Client: The target is a bacterial Rieske domain-containing protein, possibly just one domain of it: MPNAAFMFVKLASQSELPAEGEAKEFALGDKVICVANVNGVISAIDNVCLHRGGPLGQGTIEGDKLVCPWHGWQWDPKTGQAAHNPAAKLAIYPLKIENGEVMIEV

The starting minibinder has 94 residues: SLAAELKRAAERLDYQAVIAILARIRGQLLPDNQAKTQEAIDDVRNFIKQEPKLKKRAGMTPEKFRQLKKDFLQAIFEAVLEELREDAEERARQ

The two are predicted to dock like this:
């Protein structure tokens, strides 16, 4: 069950978002959030690659996939699914922009 | 010990030494306890293949890339250390 106290919290200002074709890491409490910009669509996903914990926000975007910098696993940042194993899935976070602020629901 | 050799090779970012030491560790493990070490070998080889792309990533300075390498190889060492621990426990039960 999602936490019933789930609220949108500020992750960053809009000016800090990655450019098209890039990903970035953002700290939020004890989590690190990977934000990816694929064809202008901004997605927020868990930063910890399921393979060995590689930092996805330090990786690359190839096509429409986020590529783990450690092992090259490809992740769909919109769904959290690994490209070659859809059963491997990372948490994704609803994201919206309000008044120049990037808000995510954790 | 091979674990100490692995740690030193990882700390100096010596990929070829890391792979060679991992192969020696794999050869000492019980057959059922080799999967994580084999995966570690494969992962180091994959990282080497990705290096040109990672170095070209926007914002990837030499210092950041060195830290990325350190963190990756530390994760490799920790996974293999855990498999060595599991192997030793299994041997003690036999």
């Amino acid at each position: 069950m999602p936490n019933a106290a789930f609220m949108f919290v500020k992750l960053a200002s809009q000016s800090e978002l990655p450019a098209e074709g890039e990903a970035k890491e953002f700290a939020l409490g004890d989590k690190v959030i990977c934000v990816a910009n694929v064809n202008g669509v901004i997605s927020a996903i868990d930063n910890v690659c399921l393979h060995r914990g590689g930092p996805l926000g330090q990786g690359t975007i190839e096509g429409d996939k986020l590529v783990c910098p450690w092992h090259g696993w490809q992740w769909d940042p919109k769904t959290g699914q690994a490209a070659h194993n859809p059963a491997a899935k990372l948490a994704i976070y609803p994201l919206k922009i309000e008044n120049g602020e990037v808000m995510i629901e954790v | 010990s091979l674990a100490a050799e692995l740690k030193r090779a990882a700390e100096r970012l010596d990929y070829q030494a890391v792979i060679a030491i991992l192969a020696r560790i794999r050869g000492q493990l019980l057959p059922d306890n080799q999967a994580k070490t084999q995966e570690a070998i494969d992962d180091v080889r994959n990282f080497i293949k990705q290096e040109p792309k990672l170095k070209k990533r926007a914002g990837m300075t030499p210092e950041k890339f060195r830290q990325l390498k350190k963190d990756f190889l530390q994760a490799i060492f920790e996974a293999v250390l855990e498999e060595l621990r599991e192997d030793a426990e299994e041997r003690a039960r036999q």

Where do they meet?

Consultant: Every structure and outcome here is a prediction, untested by experiment. The binder's third and fourth helices lie against target loops carrying H51, R52, P55, P69, W70 and H71. Binder E39 and D43 form salt bridges with target R52, while hydrophobic side chains cover target P69 and W70. Binder Q50 and R57 hydrogen-bond to the target's backbone, and binder K53 pairs with target E62.

Client: What happens with E39P/L68F?

Consultant: Binder E39 hydrogen-bonds to target H51 besides pairing with R52, and binder L68 rests on target P55, Q58 and P69. By the model, this design is far less likely to bind than the start, which remains the running best. No reliable pose emerges. Proline may disturb the third helix, but this pair cannot separate the two effects.

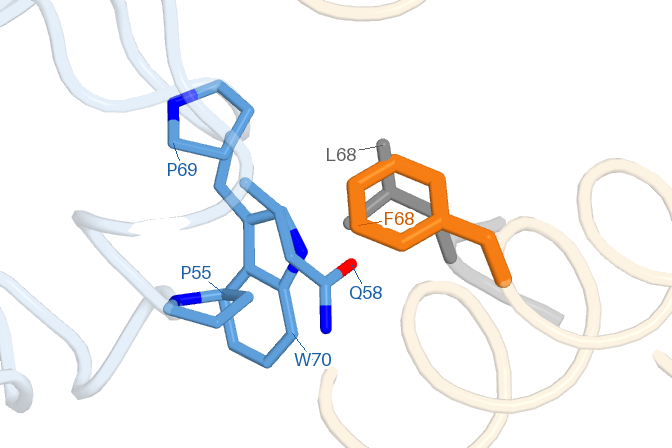
Binder L68F is shown with the old side chain gray, the new one orange, and target P55, Q58, P69 and W70 blue. In every panel, a dashed line is a polar contact in that particular model; the text goes by what most predictions agree on, which may be fewer bonds.

Client: And D71E/I76M?

Consultant: Both sit in the binder's fourth helix, where D71 grazes target W70 and I76 leans on target R52. The model finds binding less likely than for the start. It cannot place the binder with confidence, so no contacts explain the cost of these mild replacements.

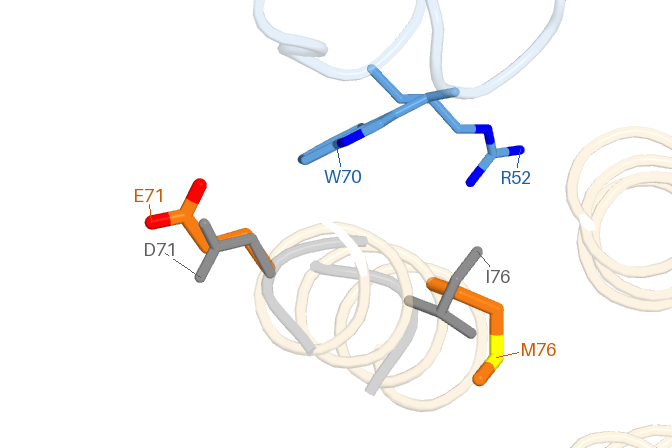
Binder D71E/I76M is shown with target R52 and W70.

Client: What about E39Q/R57Y?

Consultant: Binder E39 engages target H51 and R52, while R57, on the same helix, hydrogen-bonds to the backbone of target A23, G57, Q58 and G59. Predicted binding becomes far less likely, and the pose is uncertain. Glutamine lacks the charge for a salt bridge, and tyrosine cannot donate several hydrogen bonds as arginine does; either could matter.

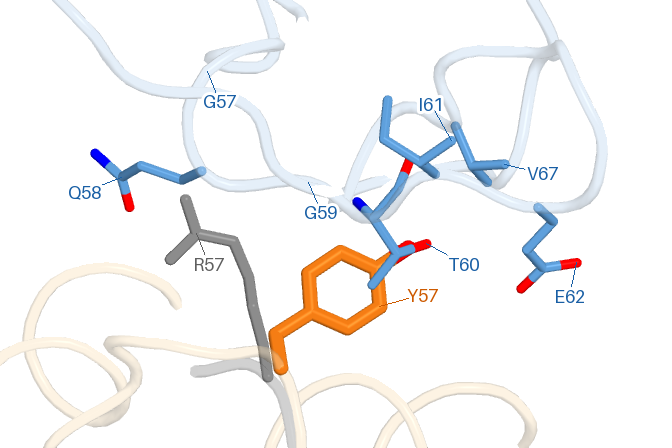
Binder R57Y is laid onto the earlier pose, beside target G57, Q58, G59 and T60.

Client: How does L54K/L68T fare?

Consultant: These binder leucines both touch target P69, from the third and fourth helices. The design is far less likely to bind than the start, according to the model. No dependable pose appears, but charged and small polar side chains plausibly make poor cover for a nonpolar proline ring.

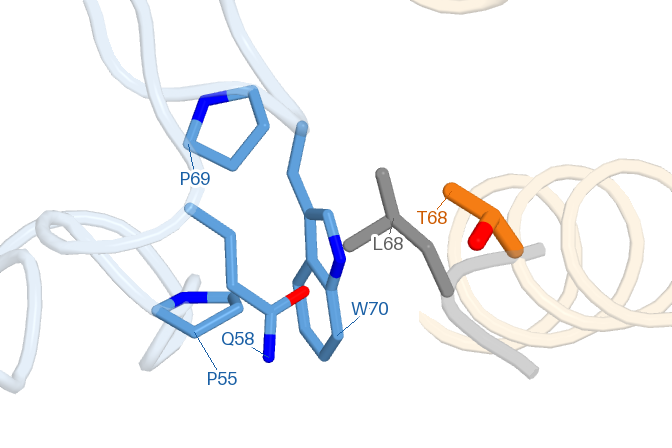
Binder L68T appears with target P55, Q58, P69 and W70.

Client: And L68F alone?

Consultant: This changes only the leucine lying on target P55, Q58 and P69. The model rates binding far less likely and settles on no clear arrangement. So L68F suffices for a large loss without E39P. Phenylalanine's particular shape may fit poorly, though that sets no general limit on size.

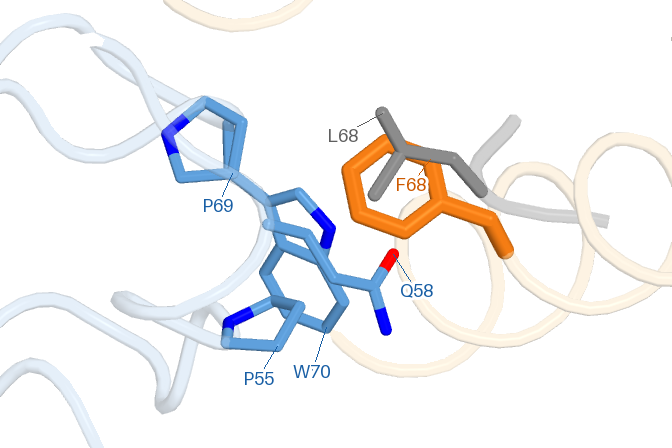
Binder L68F is drawn beside target P55, Q58, P69 and W70.

Client: What does F72A do?

Consultant: Binder F72, in the fourth helix, lies against target W70. With alanine, the design is far more likely to bind by the model, and becomes the running best. A72 still touches W70, and its backbone now hydrogen-bonds to target H71. Binder D43, D71 and A75 gain packing against target H51, W70 and R52 respectively, although binder E39 loses its hydrogen bond and salt bridge. Removing the ring probably lets the helix settle closer to the target loop.

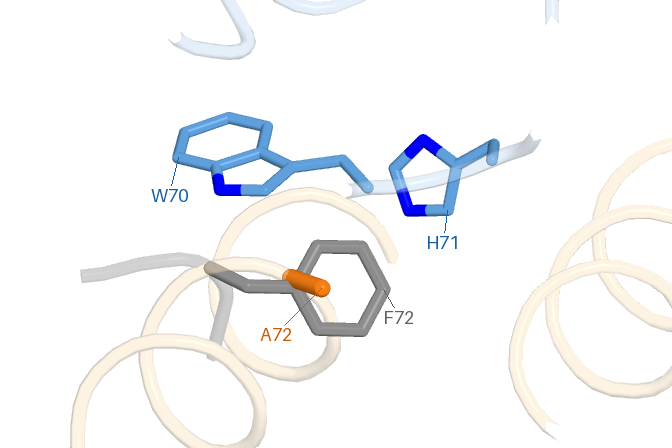
Binder F72A is shown with target W70 and H71.

Client: With F72A carried forward, what about Q50Y/K53H?

Consultant: In the binder's third helix, Q50 hydrogen-bonds to the backbone of target C68 and P69, and K53 forms a salt bridge with target E62. The modelled chance of binding falls far below the running best's. Y50 lies on target V67 and G72 without those backbone bonds, and H53 hydrogen-bonds to E62 without the salt bridge. Either loss could be responsible.

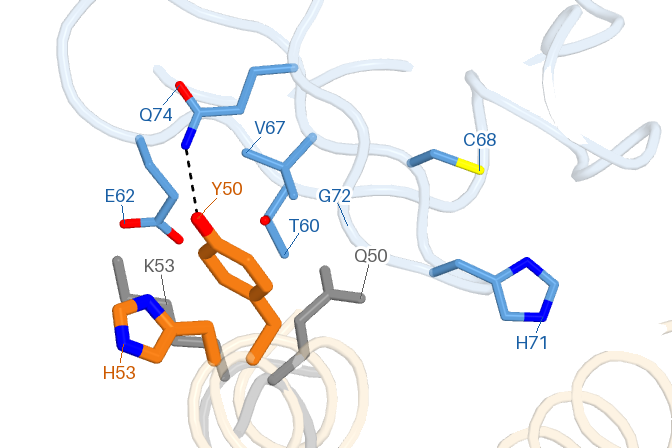
Binder Q50Y/K53H appears with target E62, V67, C68 and G72.

Client: And D43Y?

Consultant: Binder D43, in the third helix, hydrogen-bonds to target H51, pairs with R52 and touches H71. This design is predicted to be far less likely to bind. There is no trustworthy pose, but a large neutral ring presumably cannot stand in for a short acid among these polar residues.

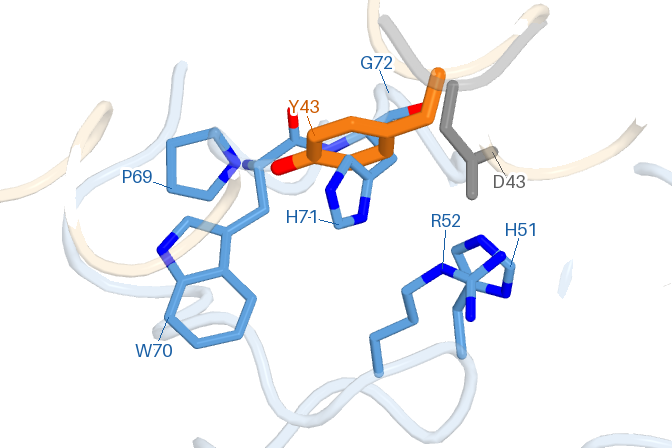
Binder D43Y is laid onto the earlier pose, near target H51, R52 and H71.

Client: What comes of R57K/E83I?

Consultant: Binder R57 bonds to the backbone of target A23, G57, Q58 and G59, while E83, in the fourth helix, has no lasting target contact. The model makes this design more likely to bind, so both replacements join the running best. K57 keeps the bonds to A23 and G59 and lies against Q58 and G59. Lysine can still donate to backbone carbonyls, but the contacts do not explain the gain or show which replacement supplies it.

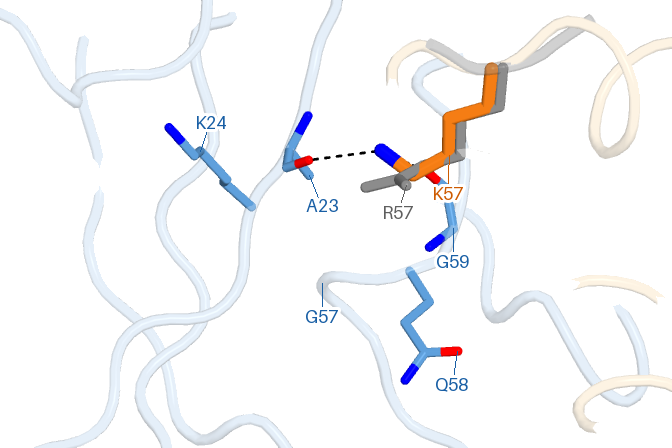
Binder R57K is shown with target A23, G57, Q58 and G59.

Client: How about Y15A/M60R?

Consultant: Binder Y15, in the second helix, makes no consistent contact, and M60, in a binder loop, only brushes target Q58. Binding is more likely by the model, making this the running best. Neither new residue holds onto the target. Elsewhere, binder K57, L68 and I76 gain contacts with target G57, P55 and R52 respectively, while some other packing is lost. A subtle repositioning may be at work, attributable to neither replacement alone.

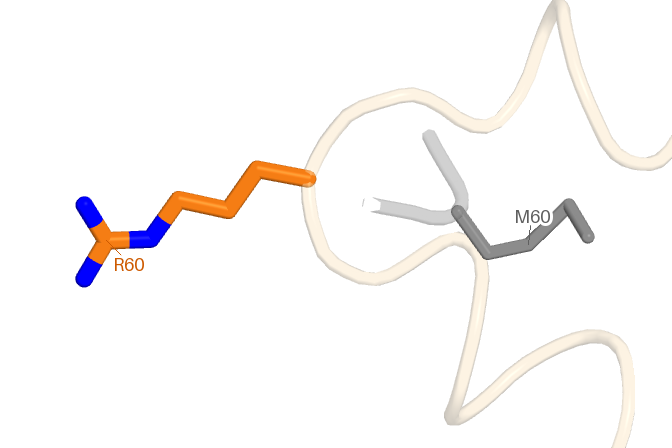
Binder M60R is shown with the old binder laid onto the new pose and no target residue close enough to draw.

Client: On that background, what does D43N do?

Consultant: Binder D43 still engages target H51, R52 and H71. The amide leaves the design far less likely to bind, in the model's estimate. N43 touches H71 but loses both the H51 hydrogen bond and the R52 salt bridge. Since asparagine is nearly the same size, the negative charge appears important.

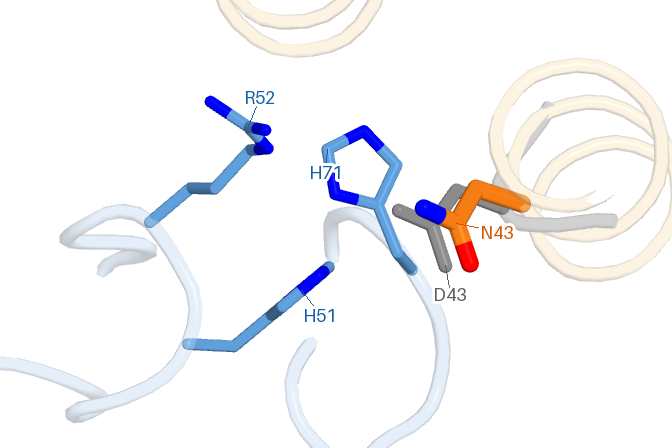
Binder D43N is drawn with target H51, R52 and H71.

Client: And E39T/L68W?

Consultant: Binder E39 now only skims target H51 and R52, while L68 contacts target P55, P69 and W70. The predicted likelihood of binding is about the same, so the running best stays. T39 grazes R52, and W68 rests on target Q58 and P69 and hydrogen-bonds to Q58. That bond, which phenylalanine's side chain cannot make, may offset contacts lost elsewhere. Bulk alone therefore seems a poor explanation for L68F.

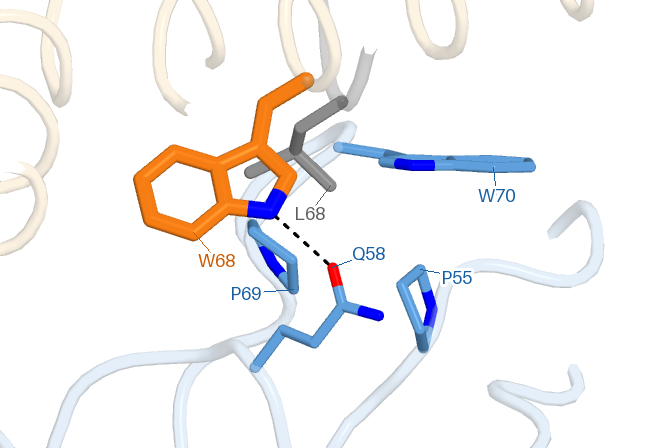
Binder L68W appears beside target P55, Q58, P69 and W70.

Client: What happens with I76Y/A79T?

Consultant: In the binder's fourth helix, I76 lies against target R52 and H71, and A79 just reaches R52. The model judges binding far less likely. Y76 touches H71 and bonds to the backbone of target W70, while T79 remains marginal. Binder D43 loses its salt bridge, and binder N46 its bond to the H71 backbone, which probably outweighs the new bond.

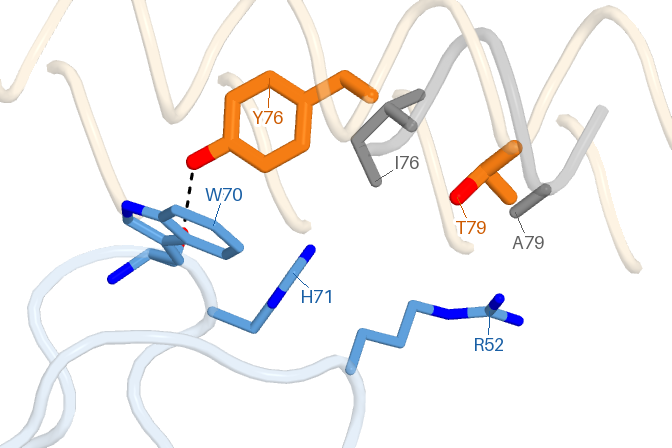
Binder I76Y/A79T is shown with target R52, W70 and H71.

Client: What about D43E?

Consultant: This lengthens the binder acid that meets target H51, R52 and H71. The design is less likely to bind than the running best, by the model. E43 keeps the same interactions, but binder I76 loses contact with R52. Retaining the charge may explain why it costs less than asparagine or tyrosine, while the extra length may disturb nearby packing.

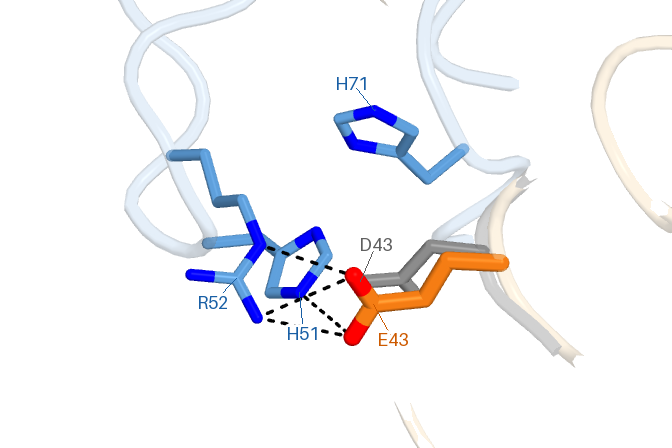
Binder D43E is drawn beside target H51, R52 and H71.

Client: And N46A/A72F?

Consultant: Binder N46, in the third helix, bonds to the backbone of target H71. Binder A72 touches target W70 and bonds to H71 through its own backbone. Binding becomes far less likely in the prediction. A46 scarcely reaches H71, and F72 contacts W70 and H71 without the backbone bond. Binder D43 also loses hold of target H51. This fits the idea that phenylalanine props the helix away, although N46A may contribute.

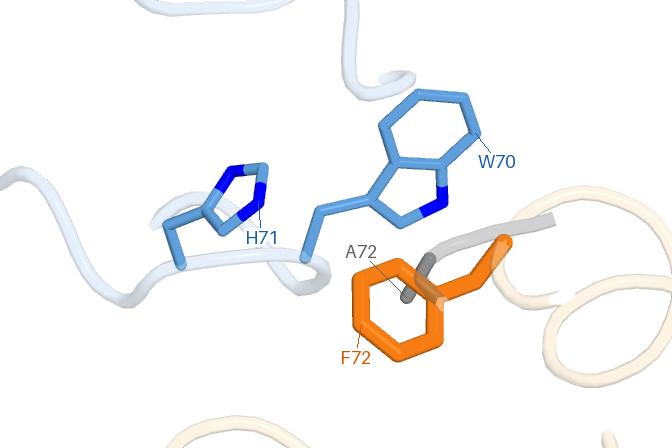
Binder A72F appears with target W70 and H71.

Client: How does D71L fare?

Consultant: Binder D71 lies against target W70. The model finds this design about as likely to bind as the running best, which is kept. L71 also rests on W70, suggesting that this contact needs no charge and gains little from a more hydrophobic side chain.

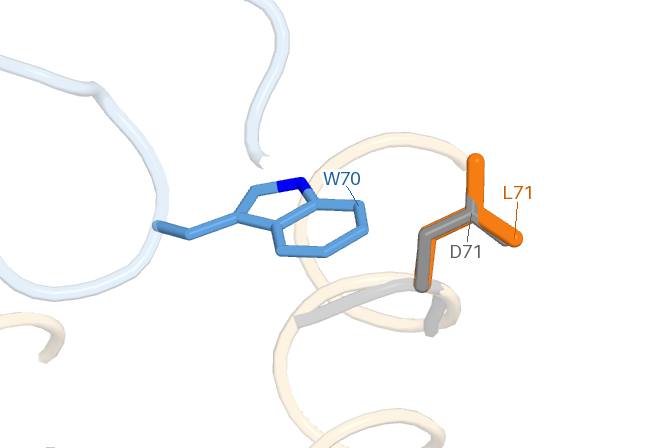
Binder D71L is shown beside target W70.

Client: Which design is best overall?

Consultant: The one carrying Y15A/R57K/M60R/F72A/E83I. By the model, it is far more likely to bind than the start, with a confidently predicted interface. Its sequence is: SLAAELKRAAERLDAQAVIAILARIRGQLLPDNQAKTQEAIDDVRNFIKQEPKLKKKAGRTPEKFRQLKKDALQAIFEAVLEILREDAEERARQ

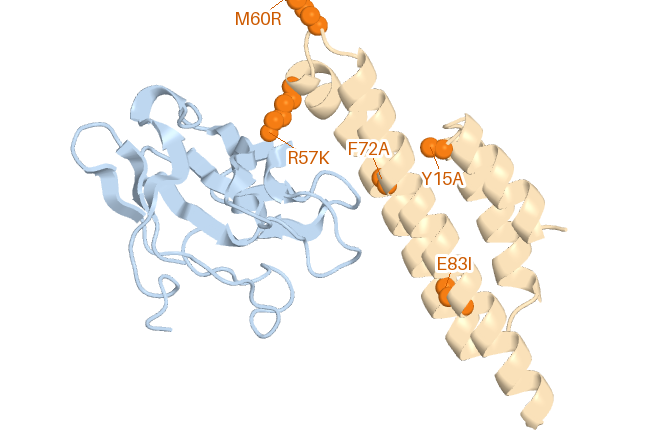
The final complex shows the target in pale blue, the binder in pale orange, and side chains that differ from the start as orange spheres.

Client: So what does this target want from a binder?

Consultant: The predictions favor a short acid at binder position 43, facing target H51 and R52, and a small residue, alanine, at 72, against target W70 and H71. These have the clearest support from single replacements.

Around them, the favored design uses the amides N46 and Q50 and the flexible donor K57 to bond to the target's backbone, with K53 opposite target E62. Binder F47, L54, L68 and A75 give nonpolar cover to the patch formed by target P55, P69 and W70, and I76 rests on target R52 and H71. Binder position 71 tolerates leucine, and 68 tolerates tryptophan, at least alongside E39T.

The predictions argue against neutralizing or lengthening binder D43, and against phenylalanine at 68 or 72. Less certainly, since the replacements come in pairs, they also disfavor polar residues at 54 and 68, and tyrosine at 50, 57 or 76.